An isoleucine on a helix of the target, the Fam-a protein from Plasmodiidae, lay where the first two helices of a 68-residue minibinder came together. In the starting design, the binder's first helix ran along this target helix, while its second reached a neighbouring patch around a phenylalanine. All structures and binding effects described here came from computation, not from measurement.

Target sequence: MYFNNLKDLSIPSYCLAKDLKNEQAKTIIECLPSYLKKKDNNLLINLRVKPNSKNTSIYFNADTEVLNINIQEQPVNNQSNVAIISYFSDILNLKKRDISIVAGLKSRDKVLMVSNISVEDLSNKINQNVE

Starting binder, the initial lead: SPEEWAREIVEALKRMYRRYGKMQVMVVLKKHSTEELRMLYDEARKGDDEASKMVARLIRKELRKRAQ

Backbone model:
């Protein structure tokens, strides 16, 4: 269960929960996506890498709550990390310097740090690109 | 009341959809019982807006999966 600080003054009115009485409803509105965490002014994306795919793509498994990325390269290779950064740079419309892998450089379980994008924009672009 | 509960949960799911998109809505829906999902479906399909239609579609998808 993930609860995050909602001190961002730019939050659209539809993101506010105070007009609802039901506590479950309030909790639903206030949660971040399962694959996403805030850290300082950045966003962290939890990824599971699936190697040996012909095409690079992302898919989300709602049962495991995991964002998966299919790539050709093995996760131990720097080529996989380059491919992942390039892919997210493209779908998020961000410069590659705004994306880094901060954990799991040689692991199937990687964490990306992303700058200069809002939770809402990132979430929408991920949704537009999941298979 | 069950109707009031369903109305507030559907409203919350619609707001979640607008903010984060359909993937997080799917996560939340999977945490409800089949009976709860049926109540939420009946409520969501009363709305004609895009968010209501999407929430109803996602509930129906989950219900069909459970029936397999």

## Trial 1: positions 9 and 18

The swaps were I to T at position 9 and R to W at position 18, both in the binder's first helix. I9 had rested against target Q24, A25 and I28, while R18 had no consistent partner. Predicted binding was weaker, and the starting design stayed. No reliable pose emerged. Threonine may have been too small and polar for the patch, but its effect could not be separated from the tryptophan's.

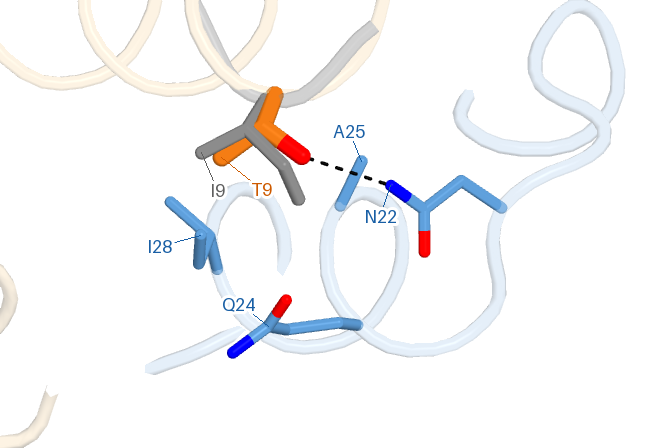
I to T at position 9 near target Q24, A25 and I28, with the old side chain gray, the new one orange and target residues blue. The close-ups each come from a single predicted structure, whose polar contacts are dashed; the text goes by what most predictions agree on, which may be fewer bonds.

## Trial 2: position 8

E to M at position 8 replaced a glutamate that lay against target L20, K21 and N22 and hydrogen-bonded to the K21 and N22 backbone. The variant ranked worse and was dropped. Its placement was uncertain, though methionine would be a poor substitute for a carboxylate accepting backbone hydrogen bonds.

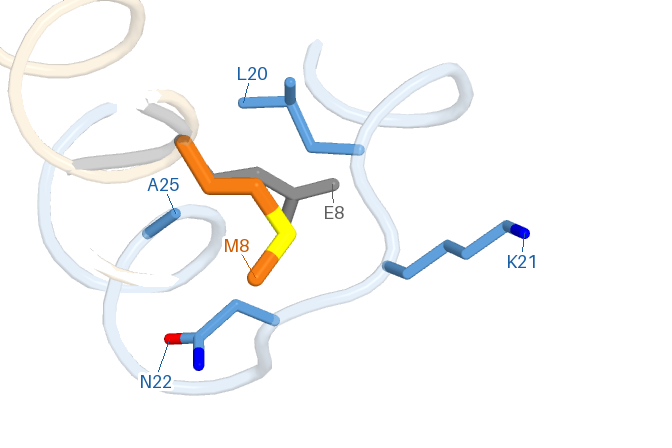
E to M at position 8, overlaid on the earlier pose beside target L20, K21 and N22.

## Trial 3: position 9

I to F at position 9 enlarged the side chain touching target Q24, A25 and I28. This swap was expected to reduce affinity and was not kept. The prediction settled on no clear arrangement; possibly a rigid ring fitted the helix surface less well than isoleucine.

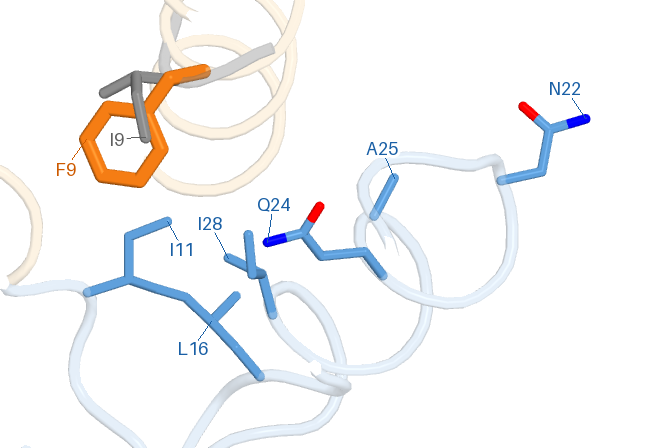
I to F at position 9, with target Q24, A25 and I28.

## Trial 4: positions 8 and 15

E to Q at position 8 came with R to N at position 15. Binder E8 had held the target loop at K21 and N22, and R15 had formed a salt bridge with target D19 while touching L20 and I29. The pair came out behind in the prediction and was discarded. No dependable pose resulted. Both swaps removed a charge beside that loop, and either could have been responsible.

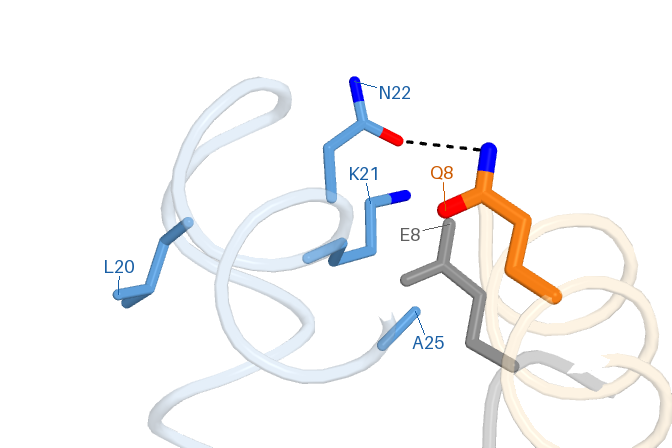
E to Q at position 8, with target L20, K21 and N22.

## Trial 5: position 23

In the binder's second helix, M to L at position 23 changed a residue nestled among target Y35, F60, I126, N127 and V130. Predicted binding was far stronger, and this became the current lead.

L23 touched target F60, N127 and V130 and made a backbone hydrogen bond to N127. Backbone bonds also appeared from binder R19 to target N124 and from binder K22 to target N127. The shorter, less flexible leucine probably let this end of the binder settle closer while still covering the hydrophobic patch.

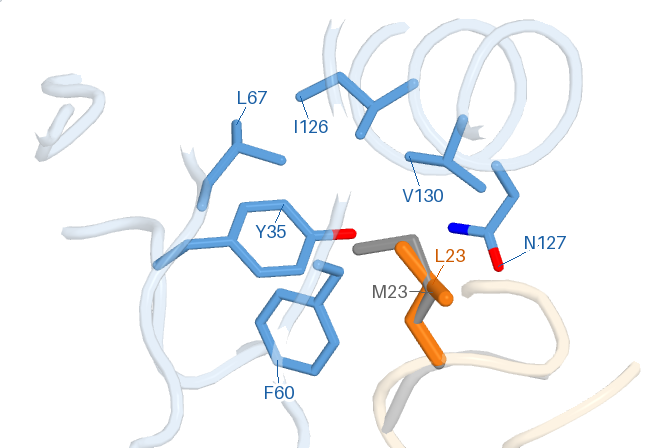
M to L at position 23, among target Y35, F60, N127 and V130.

## Trial 6: position 22

K to F at position 22 replaced a lysine whose only contact was its backbone bond to target N127. The swap was predicted to strengthen binding and joined L23 in the current lead.

F22 kept that bond and lay against target N127 and V130, suggesting that the ring covered surface the lysine had left unused. Binder Y20 also reached target E120, and binder Q24 bonded to target S34, while binder R19 lost touch with target C15.

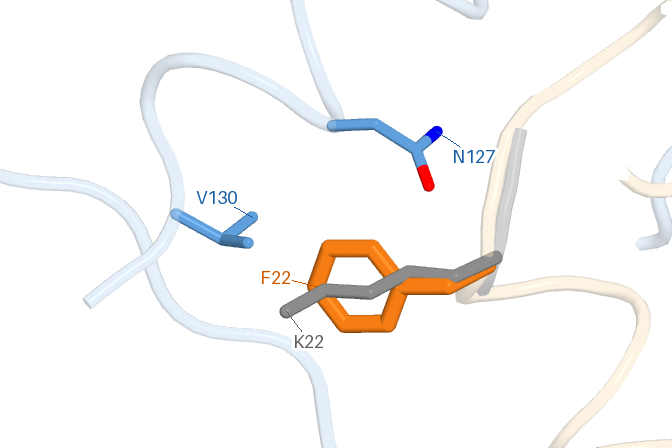
K to F at position 22, beside target N127 and V130.

## Trial 7: positions 16 and 30

This trial combined M to Y at position 16 with K to F at position 30. M16 had touched target I28; K30 had met target A62 and formed a salt bridge with D63. The variant ranked far worse than the current lead and was set aside. It could not be placed reliably. Crowding near target I28 and loss of the salt bridge were both plausible causes.

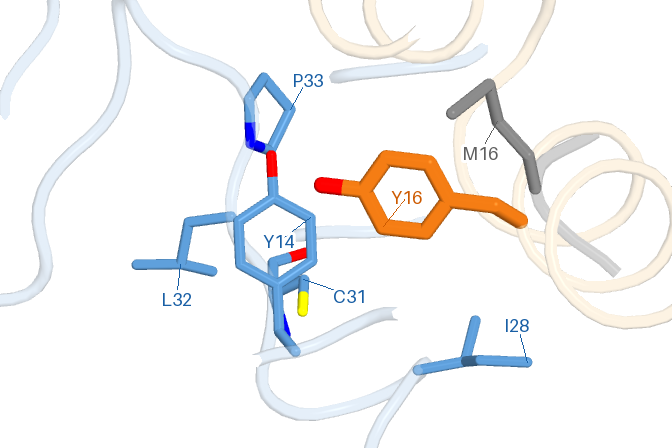
M to Y at position 16, with target I28, C31, L32 and P33.

## Trial 8: positions 23 and 30

L to Y at position 23 accompanied K to H at position 30. In the current lead, L23 contacted target Y35, F60, N127 and V130, and K30 paired with target D63. Together the swaps were expected to reduce affinity sharply, so neither was kept. The pose was unresolved. Tyrosine may have overfilled the patch, or the shorter, mostly neutral histidine may have failed to hold the aspartate.

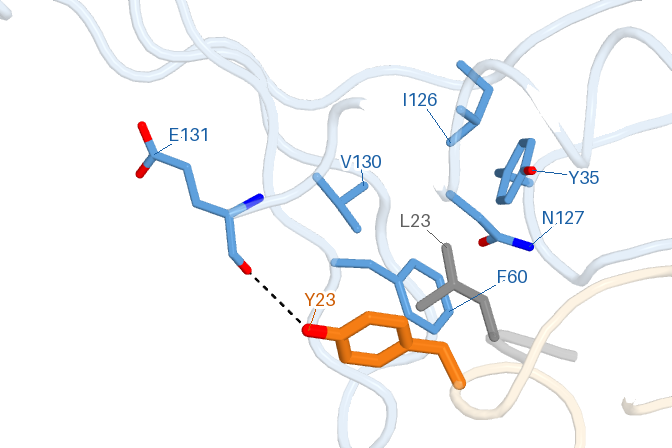
L to Y at position 23, with target Y35, F60, N127 and V130.

## Trial 9: position 19

R to H at position 19 changed a residue with a salt bridge to target E120 and a backbone bond to N124. Predicted binding was much weaker, and arginine stayed.

H19 touched target L16 and hydrogen-bonded to E120, but the salt bridge and backbone bond were gone. Binder Y20 also lost its backbone bond to target S123. Arginine's reach and charge likely helped seat this whole stretch.

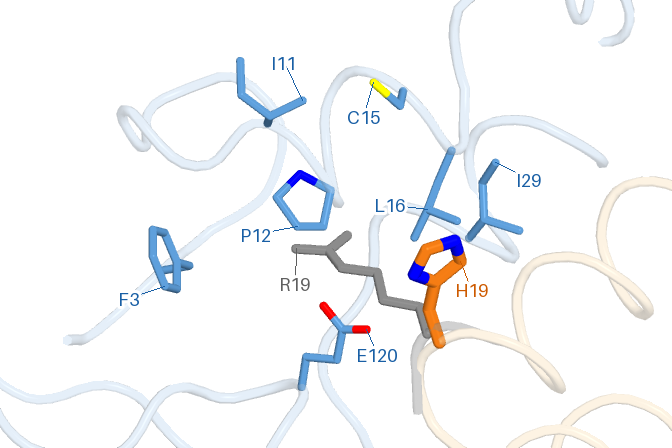
R to H at position 19, with target C15, L16 and E120.

## Trial 10: positions 5 and 8

The swaps were W to Y at position 5 and E to L at position 8. W5 had hydrogen-bonded to target Q24, and E8 to the target backbone at K21 and N22. The variant came out behind in the prediction, leaving the current lead unchanged.

The binder shifted, with Y5 meeting target L9 and the S10 backbone, and L8 touching target A25. These contacts apparently did not make up for the original hydrogen bonds, though neither swap was isolated.

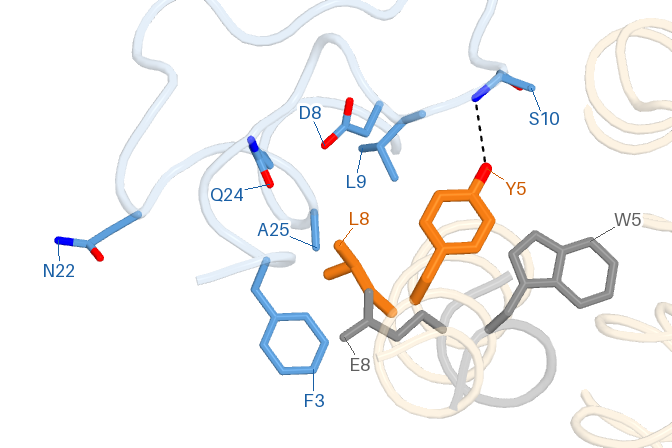
E to L at position 8 and W to Y at position 5, with target L9, S10, Q24 and A25.

## Trial 11: position 27

V to M at position 27 lengthened a side chain seated against target F60, A62 and E65. It was predicted to weaken binding greatly and was not retained. With no trustworthy pose to inspect, a space too tight for methionine remained only a possible explanation.

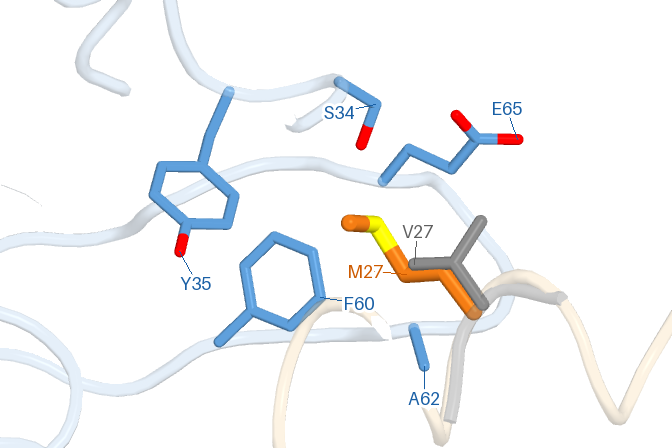
V to M at position 27, overlaid on the earlier pose near target F60, A62 and E65.

## Trial 12: position 13

L to F at position 13 altered a residue that touched target I28 in the current lead. The variant ranked far worse, so leucine remained.

In a shifted pose, F13 met target Y14 and binder R15 paired with target E30. Binder W5 and I9 lost their contacts with target Q24. The larger ring seemed to have displaced the first helix from its seat.

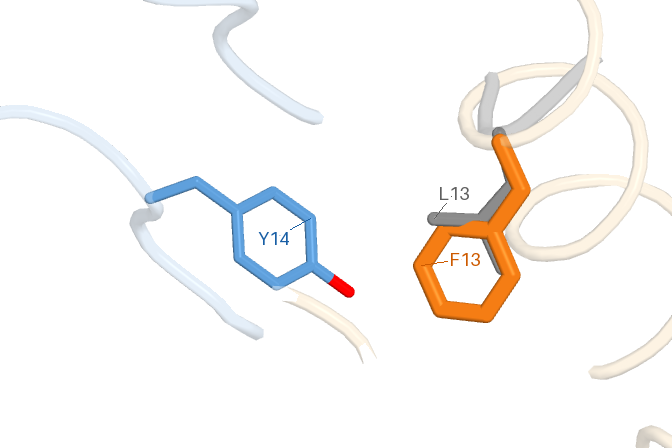
L to F at position 13 beside target Y14, with the old binder overlaid on the new pose.

## Trial 13: position 16

M to N at position 16 put a polar amide where methionine had leaned on target I28. Predicted binding was weaker, and the swap was dropped.

N16 still touched target I28 and hydrogen-bonded to the backbone of I28 and C31. However, the binder moved, and its E8 lost the bonds to target K21 and N22. Satisfying the amide may have cost a more useful attachment elsewhere.

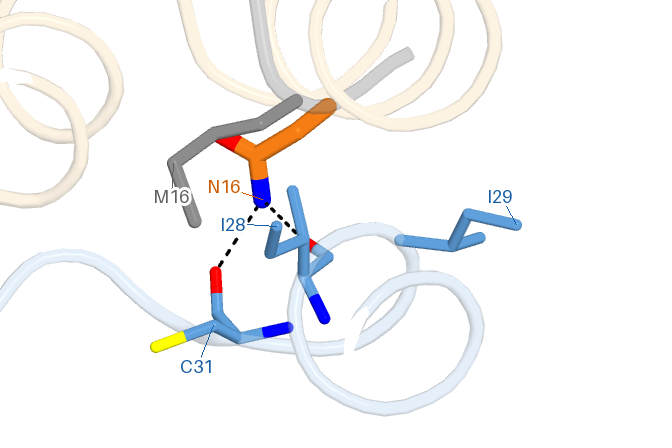
M to N at position 16, with target I28, I29 and C31.

## Trial 14: positions 16 and 29

M to V at position 16 was paired with L to I at position 29. M16 had contacted target I28, whereas L29 had no lasting target contact. The pair was expected to enhance affinity, and both swaps entered the current lead.

V16 stayed on target I28, and binder I29 remained without a steady partner. Binder R18 gained target Y14 and binder Y20 gained target L32, although some contacts lapsed, including binder L13 with target I28. A compact hydrophobe at position 16 may have fitted better, but position 29 could also have contributed through the binder's own packing.

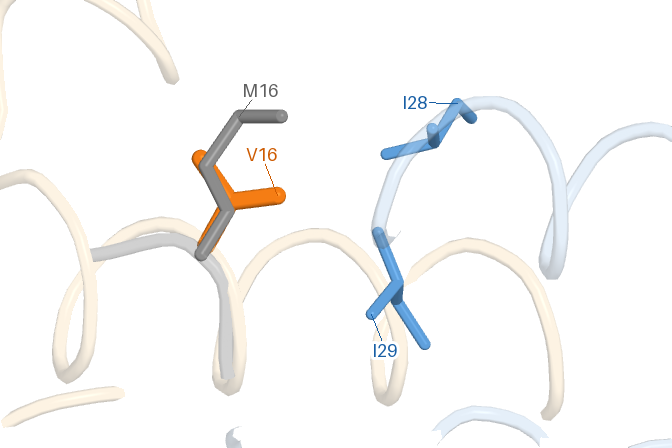
M to V at position 16, beside target I28 and I29.

## Trial 15: position 9

I to R at position 9 introduced a charge where isoleucine met target Q24, A25 and I28. The variant came out far behind in the prediction and was abandoned.

R9 reached target L16 as the binder shifted, and hydrogen bonds from binder W5 to target Q24 and binder E8 to target K21 disappeared. Taken with threonine and phenylalanine, this suggested a preference for a medium-sized aliphatic residue.

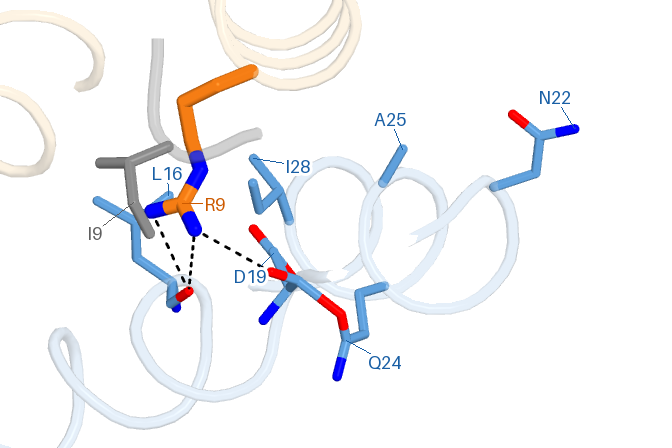
I to R at position 9, with target L16, Q24, A25 and I28.

## Trial 16: position 23

L to A at position 23 trimmed the side chain lying on target F60, N127 and V130. Predicted binding was far weaker, and leucine was retained.

A23 touched only target F60. Backbone bonds from binder R19 and Y20 to target S123, N124 and N127 were also lost. Shortening alone therefore seemed not to explain leucine's advantage over methionine: the position probably also needed enough bulk to fill the patch.

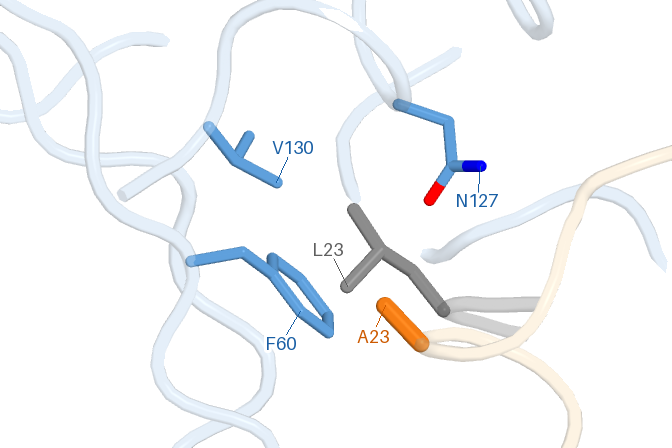
L to A at position 23, with target F60, N127 and V130.

## Trial 17: positions 12 and 24

A to S at position 12 came with Q to V at position 24. Binder A12 had been tucked against target A25, I28 and I29, and binder Q24 against target P33. The combination ranked much worse and was not adopted. No convincing pose was found. A hydroxyl in a nonpolar spot could have been costly, as could valine's lower helix propensity, but the effects were not separated.

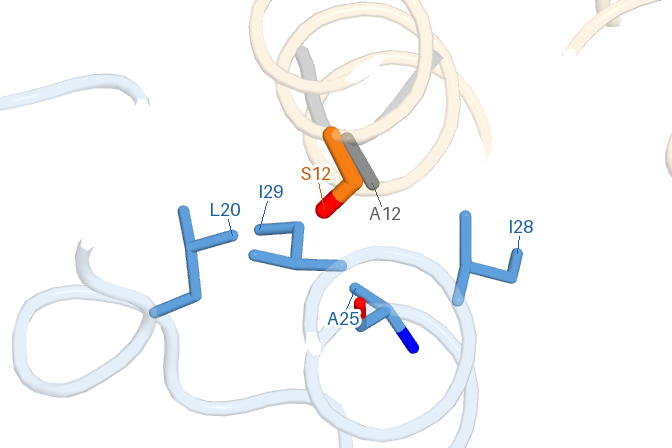
A to S at position 12, overlaid on the earlier pose near target A25, I28 and I29.

## Trial 18: position 24

Q to M at position 24 exchanged the binder's amide beside target P33 for a nonpolar group of similar length. This was predicted to weaken binding, so glutamine stayed. M24 also touched target P33, and the contacts did not explain the difference.

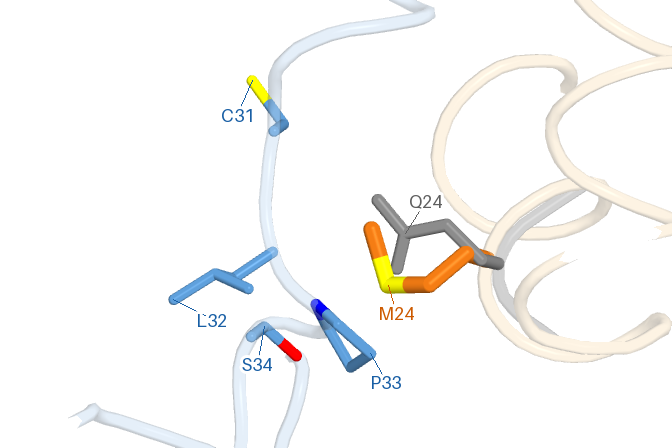
Q to M at position 24, with target L32, P33 and S34.

## The resulting design

The best design overall came from trial 14 and ranked far better than the start. It carried M to V at position 16, K to F at position 22, M to L at position 23 and L to I at position 29, and its interface was predicted with confidence.

Final sequence: SPEEWAREIVEALKRVYRRYGFLQVMVVIKKHSTEELRMLYDEARKGDDEASKMVARLIRKELRKRAQ

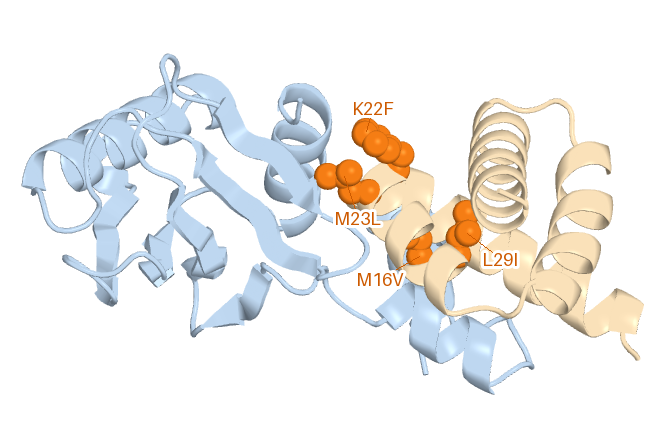
The whole final complex, with the target pale blue, the binder pale orange and side chains that differ from the start as orange spheres.

## What the predictions favored

Around target F60, N127 and V130, the predictions favored closely sized hydrophobic residues. Leucine at binder position 23 gave the largest predicted gain, phenylalanine at 22 added to it, and valine at 27 was much preferred to methionine. Along target A25 and I28, the favored binder face was aliphatic: I9, A12, L13 and V16, though the evidence for A12 and V16 came from paired swaps.

Polar residues flanked these patches. Single swaps supported binder E8 against the target K21 and N22 backbone, binder R19 against target E120, and binder Q24 beside target P33. Binder W5, R15 and K30, which met target Q24, D19 and D63 respectively, also seemed worth keeping but were changed only in combination.

The predictions argued against larger side chains at binder positions 9, 13 and 27, arginine at 9, asparagine at 16, alanine at 23, and removing the charges at 8 or 19. New contacts did not compensate when they came with a shift of the binder out of its seat.